The starting design was an 85-residue minibinder that laid its second and third helices against the target, an HTH deoR-type domain-containing protein from a Flavobacteriia bacterium. All structures and binding effects described here were inferred by computation, not observed.

Target sequence: MYFLDKLNVLTQRLDAKYDVFKSKGRYLNERQKEIKEYLIINQPLKISDIAKRFENININTIKKDLQYMKKEQIIISVGKGKGTIYLIEKEK

Starting binder: GLSPLEELDLLGEEFIKEIEEVGPNLSPEIVQFVIVKVRNIVEAVKEAIEEDGISDKEARKIIKKVKRVLRSILEDLEEAAAAQQ

Structure prediction before any mutation:
Amino acid sequence: MYFLDKLNVLTQRLDAKYDVFKSKGRYLNERQKEIKEYLIINQPLKISDIAKRFENININTIKKDLQYMKKEQIIISVGKGKGTIYLIEKEK
Amino acid sequence: GLSPLEELDLLGEEFIKEIEEVGPNLSPEIVQFVIVKVRNIVEAVKEAIEEDGISDKEARKIIKKVKRVLRSILEDLEEAAAAQQ
């Protein structure tokens, strides 16, 4: 399970970076953090892949989360509509 | 010059080569998984560009962002390799 250990290290590093931003009170809520972590491990993902993973969350809420994360440059999207893919973008 | 799809292929190959060079302290399974991830990203981006008829100009903007995505993956792999000592 070496890869899961490496992903845990990646996750901790990204969380530490975002925790500095969150001390200013503006970054990701817990749901959005979960979506981010899922993208880090499993990118590239379509909206249907994300919706399948987060079945208990309304699809419109997931879309709003992704739009916010895109605006904040945490993710990028490529394409339009149902074929859109999402990737993690390095923070500036 | 190169089409955006050709640029994406070359970009992916460049990063795969670098990922292979990181590997002496990592299991072959981790290295292969990251290589497959890079290939999947490149192919998914190419498919999205083709499917939506994205112009060459917009595709090159996307390629800049994809390059940052791939660089982040490589940097995290390099850091993980250093931590395995």
């Amino acid at each position: 399970m070496y890869f899961l250990d490496k992903l845990n290290v990646l996750t901790q590093r990204l969380d530490a970076k975002y925790d500095v931003f969150k001390s200013k009170g503006r970054y990701l809520n817990e749901r959005q953090k979960e979506i981010k972590e899922y993208l880090i491990i499993n990118q590239p993902l379509k909206i249907s892949d994300i919706a399948k993973r987060f079945e208990n969350i309304n699809i419109n809420t997931i879309k709003k989360d992704l739009q916010y994360m895109k605006k904040e440059q945490i993710i990028i999207s490529v394409g339009k509509g149902k074929g859109t893919i999402y990737l993690i973008e390095k923070e500036k | 010059g190169l089409s955006p799809l050709e640029e994406l292929d070359l970009l992916g190959e460049e990063f795969i080569k670098e990922i292979e060079e990181v590997g002496p302290n990592l299991s072959p399974e981790i290295v292969q998984f990251v290589i497959v991830k890079v290939r999947n990203i490149v192919e998914a981006v190419k498919e999205a560009i083709e499917e939506d008829g994205i112009s060459d100009k917009e595709a090159r903007k996307i390629i800049k962002k994809v390059k940052r995505v791939l660089r982040s993956i490589l940097e995290d792999l390099e850091e993980a390799a250093a931590a395995q000592q």

On the binder's helix 2, Lys37 hydrogen-bonded to the backbone of target Ile40 and Ile41. Binder Asn40, Ile41 and Ala44 gathered around target Pro44, while binder Val45, Ala48 and Ile62 met the strand residue Val78. Binder Asp52 reached the target's Gly79–Lys80 loop. Along helix 3, binder Lys65, Val69 and Ser72 lay against target Ile76, Leu87 and Lys90, respectively, and binder Arg68 formed a salt bridge with target Glu89.

Each variant made swaps in the baseline, the best binder up to that point.

## Variant 1: positions 41 and 75

Carrying Ile41 to Val and Glu75 to Leu, the binder formed a weaker predicted interaction than the baseline. Its Ile41 had rested on target Gln43, Pro44 and Leu87, whereas Glu75 had no consistent partner. The variant could not be placed reliably. Valine may have underfilled the contact, but the two swaps were not separated.

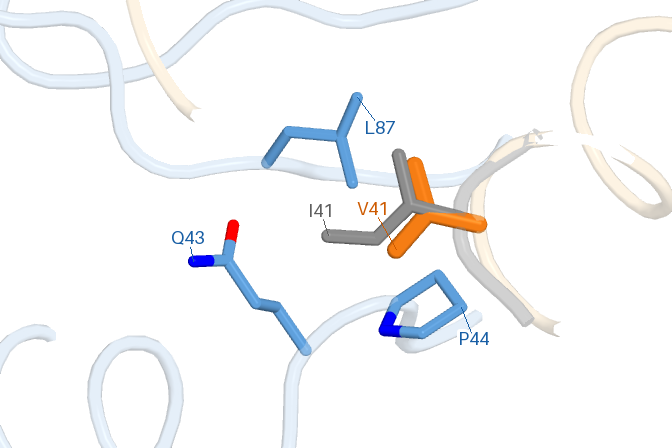
Ile41 to Val, overlaid on the earlier pose by target Gln43, Pro44 and Leu87, with the old side chain gray, the new one orange and target residues blue. Only one of the repeated predictions is pictured each time, with dashes for its possible hydrogen bonds; the text counts only contacts that most of the models share.

## Variant 2: position 45

With Val45 to Leu, the binder was predicted to bind less avidly. The valine had packed against target Val78, and with leucine no dependable pose emerged. Both are hydrophobic, so I suspect the longer side chain fitted poorly against the strand.

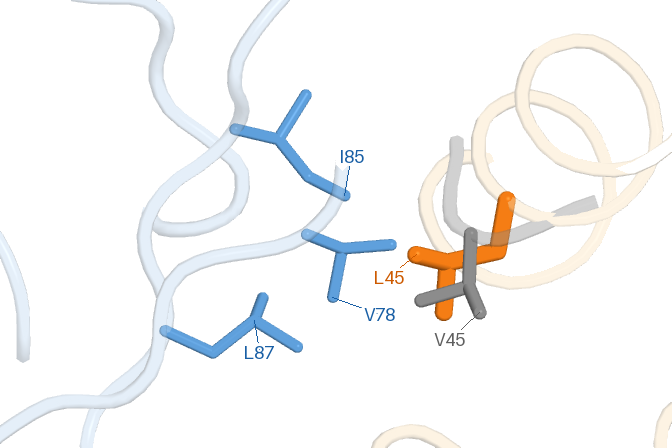
Val45 to Leu on the earlier pose, with target Val78, Ile85 and Leu87.

## Variant 3: positions 41 and 45

With Ile41 to Phe and Val45 to Lys introduced, computed affinity fell, and the binding geometry became uncertain. An aromatic ring replaced the side chain spanning target Pro44 and Leu87, and a charge replaced the nonpolar partner of target Val78. Either could have disrupted the fit.

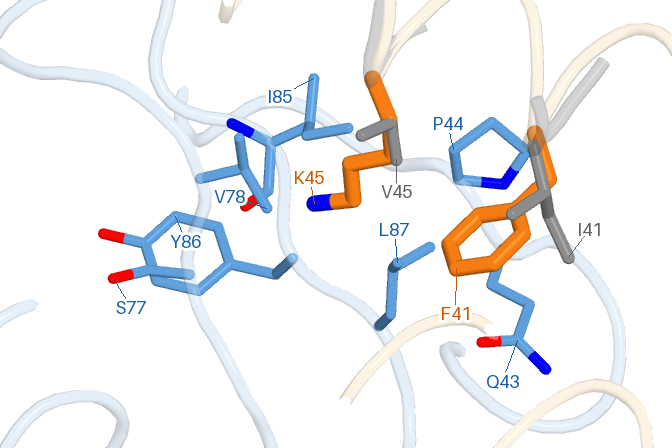
Ile41 to Phe and Val45 to Lys on the earlier pose, near target Pro44, Val78 and Leu87.

## Variant 4: positions 26 and 41

Predicted binding by the variant with Leu26 to Ile and Ile41 to Tyr trailed the baseline. Binder Leu26, in a loop, had no lasting target contact, so the bulky tyrosine at the interface was the likelier culprit. With paired swaps and no trustworthy pose, that remained a guess.

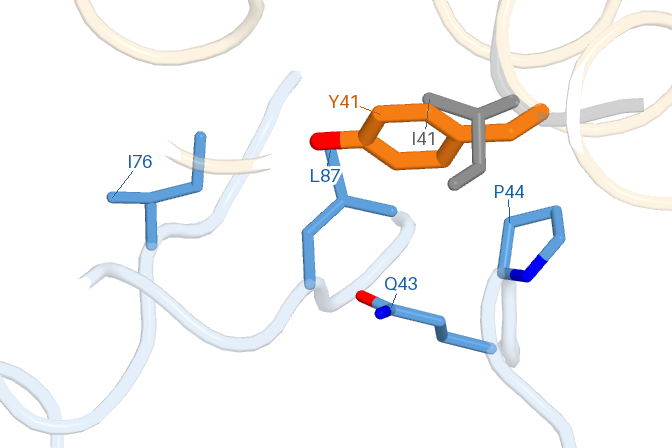
Ile41 to Tyr on the earlier pose, beside target Gln43, Pro44, Ile76 and Leu87.

## Variant 5: positions 45 and 48

Carrying Val45 to Met and Ala48 to Ser, the binder made a weaker modelled interaction. Both original residues had leaned on target Val78, and the variant found no convincing placement. Extra length at one position or a hydroxyl at the other may have suited that nonpolar surface poorly.

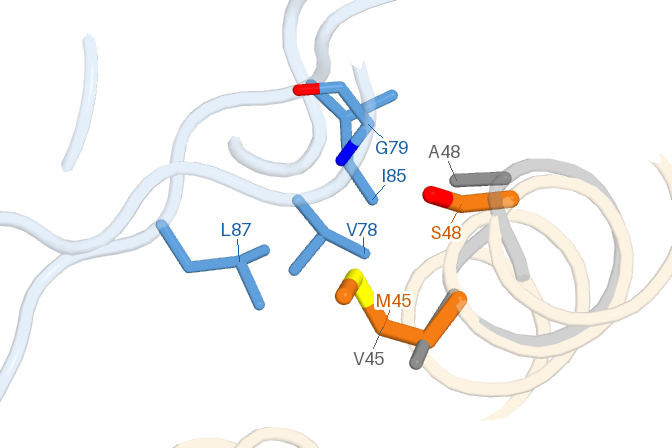
Val45 to Met and Ala48 to Ser on the earlier pose, by target Val78, Gly79 and Ile85.

## Variant 6: position 54

With Ile54 to Met, the binder was expected to bind far more avidly, and this became the baseline. In the loop after helix 2, the isoleucine had only grazed target Gly79; methionine brushed both Gly79 and Val78. Its flexible chain may have settled better at the edge of the hydrophobic patch, though such light contacts hardly explained so large a gain.

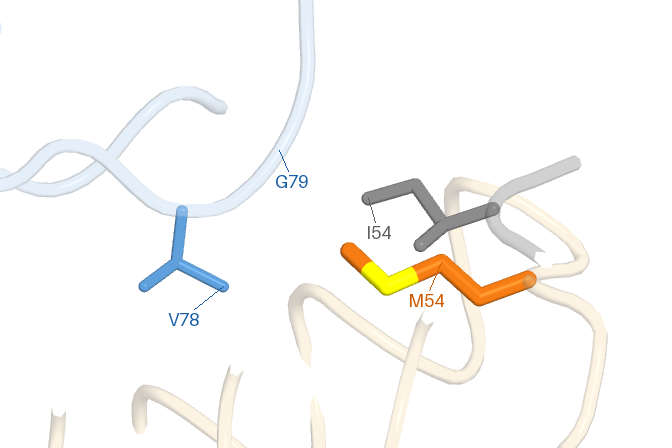
Ile54 to Met, with target Val78 and Gly79.

## Variant 7: position 52

With Asp52 to Gln introduced, predicted affinity dropped. In this baseline the aspartate packed against target Gly79 and Lys80. Glutamine kept both contacts and added a hydrogen bond to the Lys80 backbone, so the contacts did not explain the loss. Removing a negative charge near that lysine might have cost more than the bond returned.

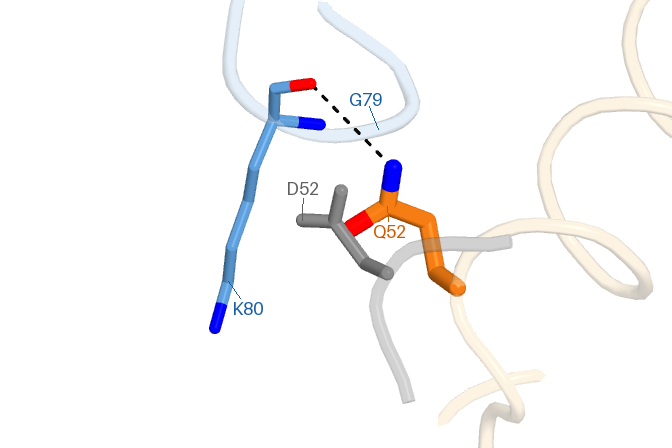
Asp52 to Gln, with target Gly79 and Lys80.

## Variant 8: position 72

Computed binding by the Ser72 to Thr variant surpassed the baseline, and the swap was kept. Serine had lain against target Lys90, whereas threonine hydrogen-bonded to the backbone of target Glu89 and packed against Glu91. A small hydroxyl side chain seemed well suited to the exposed backbone of this tail.

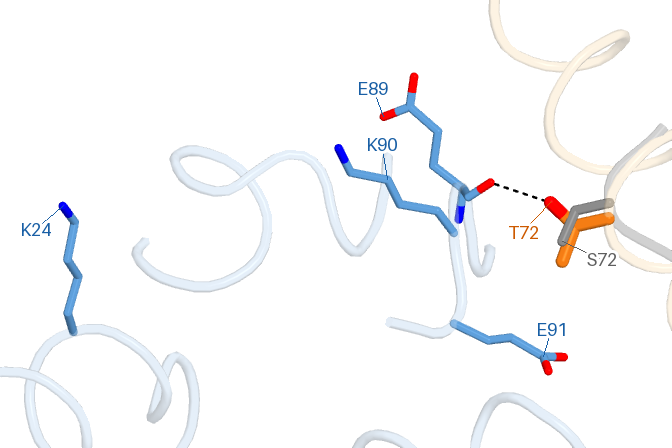
Ser72 to Thr, near target Glu89, Lys90 and Glu91.

## Variant 9: position 37

Carrying Lys37 to Gln, the binder formed a predicted interaction that roughly matched the baseline's. Glutamine preserved the hydrogen bonds to the backbone of target Ile40 and Ile41 and added packing on target Gln43, while binder Phe33 came against target Ile41. Donating hydrogen bonds at this helix end apparently mattered more than charge. Lysine stayed.

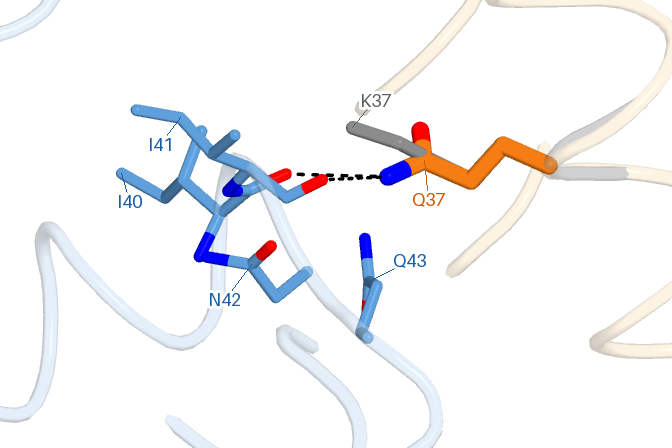
Lys37 to Gln by target Ile40, Ile41 and Gln43, with the old binder overlaid on the new pose.

## Variant 10: positions 1 and 76

With Gly1 to Ser and Asp76 to Ser, the binder was predicted to bind more avidly, and both swaps were carried forward. Binder Asp76 had sat close to the like-charged target Glu91, to which serine now hydrogen-bonded. Position 1 made no stable contact either way. Relief of repulsion was a plausible explanation, although neither swap was tested alone.

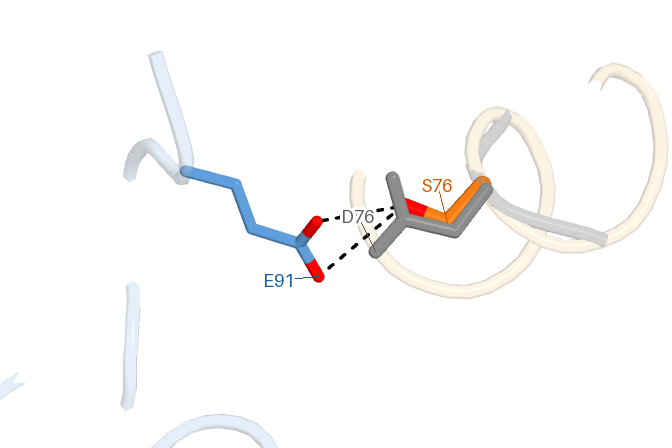
Asp76 to Ser, with target Glu91.

## Variant 11: positions 73 and 76

With Ile73 to Leu and Ser76 to Gly introduced, modelled affinity declined. Leucine, like isoleucine, only skimmed target Gln43, and glycine gave up the hydrogen bond to target Glu91. Binder Lys37 also traded its backbone bond to target Ile40 for one to Gln43. The lost hydroxyl, glycine's tendency to loosen helices, or the leucine could each have contributed.

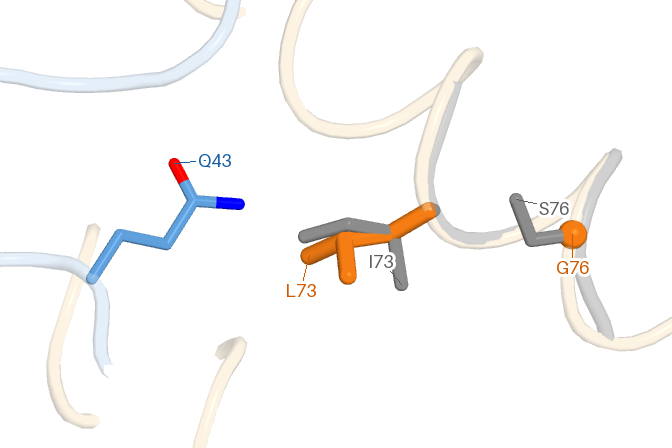
Ser76 to Gly and Ile73 to Leu, with target Gln43 and the old binder overlaid on the new pose.

## Variant 12: position 72

Predicted binding by the Thr72 to Arg variant fell far behind the baseline. Arginine lost the backbone bond to target Glu89 and the packing on Glu91, keeping only a glancing contact with Glu89. A positive charge might seem ideal beside two glutamates, but the long side chain apparently could not replace a short, close-fitting one.

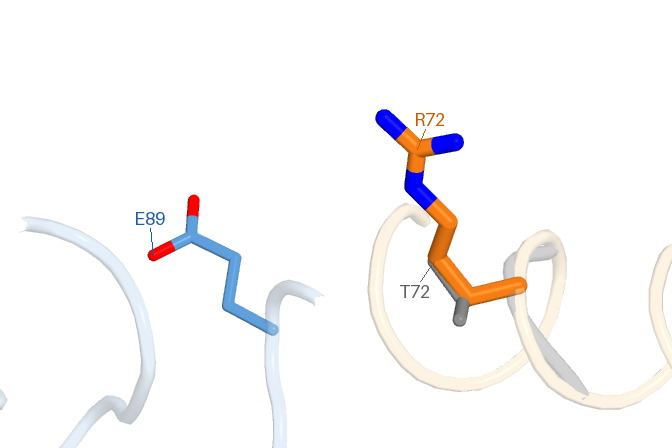
Thr72 to Arg by target Glu89, with the old binder overlaid on the new pose.

## Variant 13: position 73

Carrying Ile73 to Ser, the binder made a weaker computed interaction. Both side chains had only marginal contact with target Gln43, but binder Ile41 lost its packing on target Pro44. The isoleucine at 73 may therefore have worked indirectly, bracing the binder's helices.

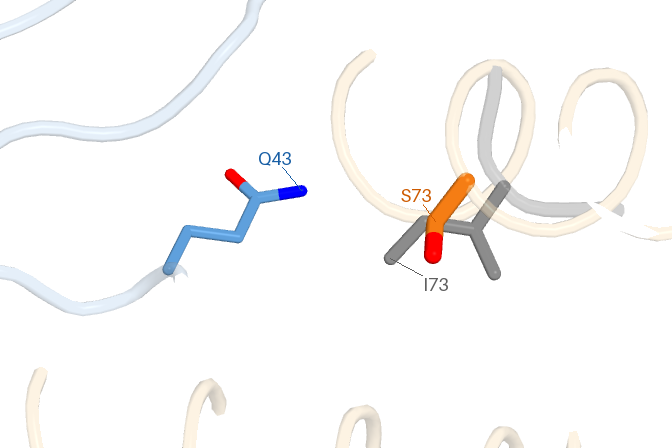
Ile73 to Ser by target Gln43, with the old binder overlaid on the new pose.

## Variant 14: position 72

With Thr72 to Ser, the binder was expected to bind much as before, and threonine was retained. Serine hydrogen-bonded to the backbone of target Glu91 instead of Glu89, and binder Ile41 slipped off target Pro44. Threonine's earlier advantage thus seemed to depend on context: with Ser1 and Ser76 in the binder, either small hydroxyl residue served.

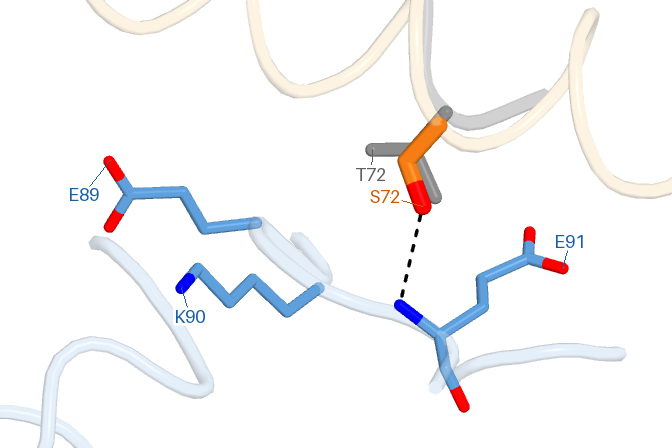
Thr72 to Ser, with target Glu89, Lys90 and Glu91.

## Variant 15: position 69

With Val69 to His introduced, predicted affinity fell sharply. The valine had nestled against target Ile76 and Leu87, and the variant had no reliable pose. A larger, polar ring was probably hard to accommodate against those aliphatic strand residues.

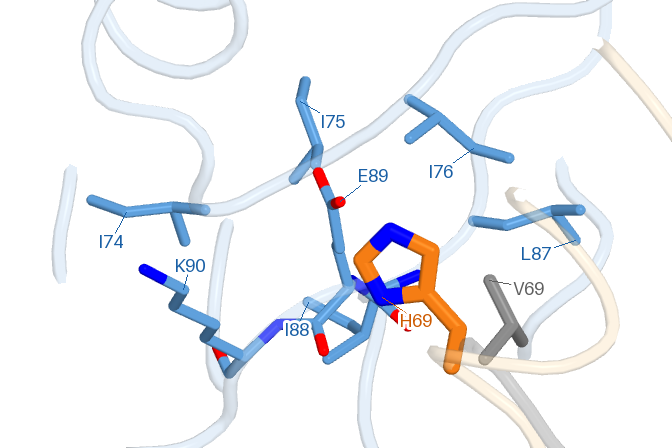
Val69 to His on the earlier pose, near target Ile76 and Leu87.

## Variant 16: position 48

Modelled binding by the Ala48 to Trp variant trailed the baseline by a wide margin. Alanine had sat against target Val78, and with tryptophan the complex could not be modelled with confidence. The helix probably approached too closely here to admit an indole.

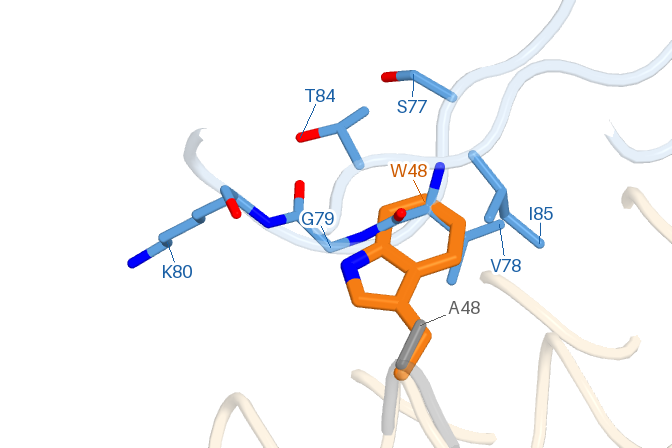
Ala48 to Trp on the earlier pose, near target Val78, Gly79 and Ile85.

## Variant 17: positions 41 and 73

Carrying Ile41 to Ala and Ile73 to Thr, the binder formed a far weaker predicted interaction, with no well-defined pose. Alanine removed most of the side chain that had met target Gln43, Pro44 and Leu87, and threonine made position 73, at the fringe of target Gln43, smaller and more polar. Both may have hurt.

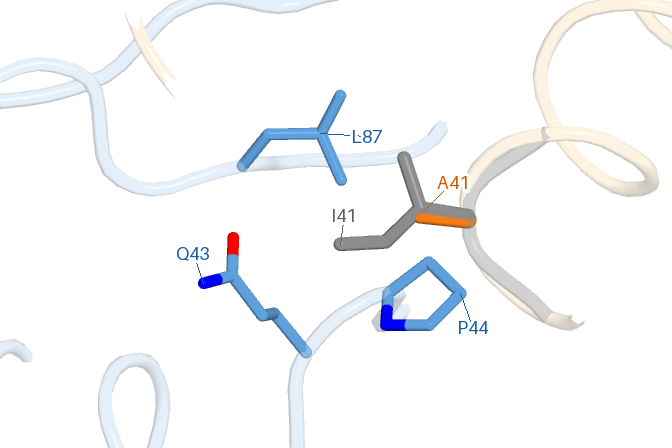
Ile41 to Ala on the earlier pose, with target Gln43, Pro44 and Leu87.

## The final design

The best design was variant 10, combining Gly1 to Ser, Ile54 to Met, Ser72 to Thr and Asp76 to Ser.

Final binder: SLSPLEELDLLGEEFIKEIEEVGPNLSPEIVQFVIVKVRNIVEAVKEAIEEDGMSDKEARKIIKKVKRVLRTILESLEEAAAAQQ

Its predicted binding was far better than the start's, and its interface was modelled with confidence. The original hydrophobic contacts remained, and binder Glu79 formed a salt bridge with target Lys92.

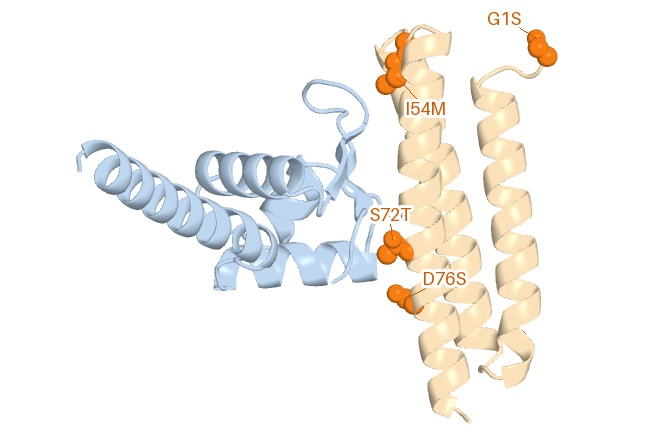
The whole final complex, target pale blue and binder pale orange, with side chains that differ from the start as orange spheres.

## What this target wants

The predictions favored compact, nonpolar side chains against target Pro44, Ile76, Val78, Ile85 and Leu87, supplied by binder Ile41, Ala44, Val45, Ala48, Ile62 and Val69. Every variant altering binder position 41, 45, 48 or 69 fared worse, although those at 41 always carried a second swap. Nearby, the models preferred Met at binder position 54, Asp at 52 and Ile at 73.

At the polar edges, they favored a hydrogen-bond donor at binder position 37, either Lys or Gln, and Thr or Ser at 72 to meet the target's backbone. Ser at 76, facing target Glu91, was supported only by paired swaps. Binder Arg68 and Glu79 supplied salt bridges but were never varied.

The predictions argued against bulky or polar replacements in the hydrophobic patch, against trimming binder Ile41 or Ile73, against a long arginine at binder position 72, and probably against an acid beside target Glu91.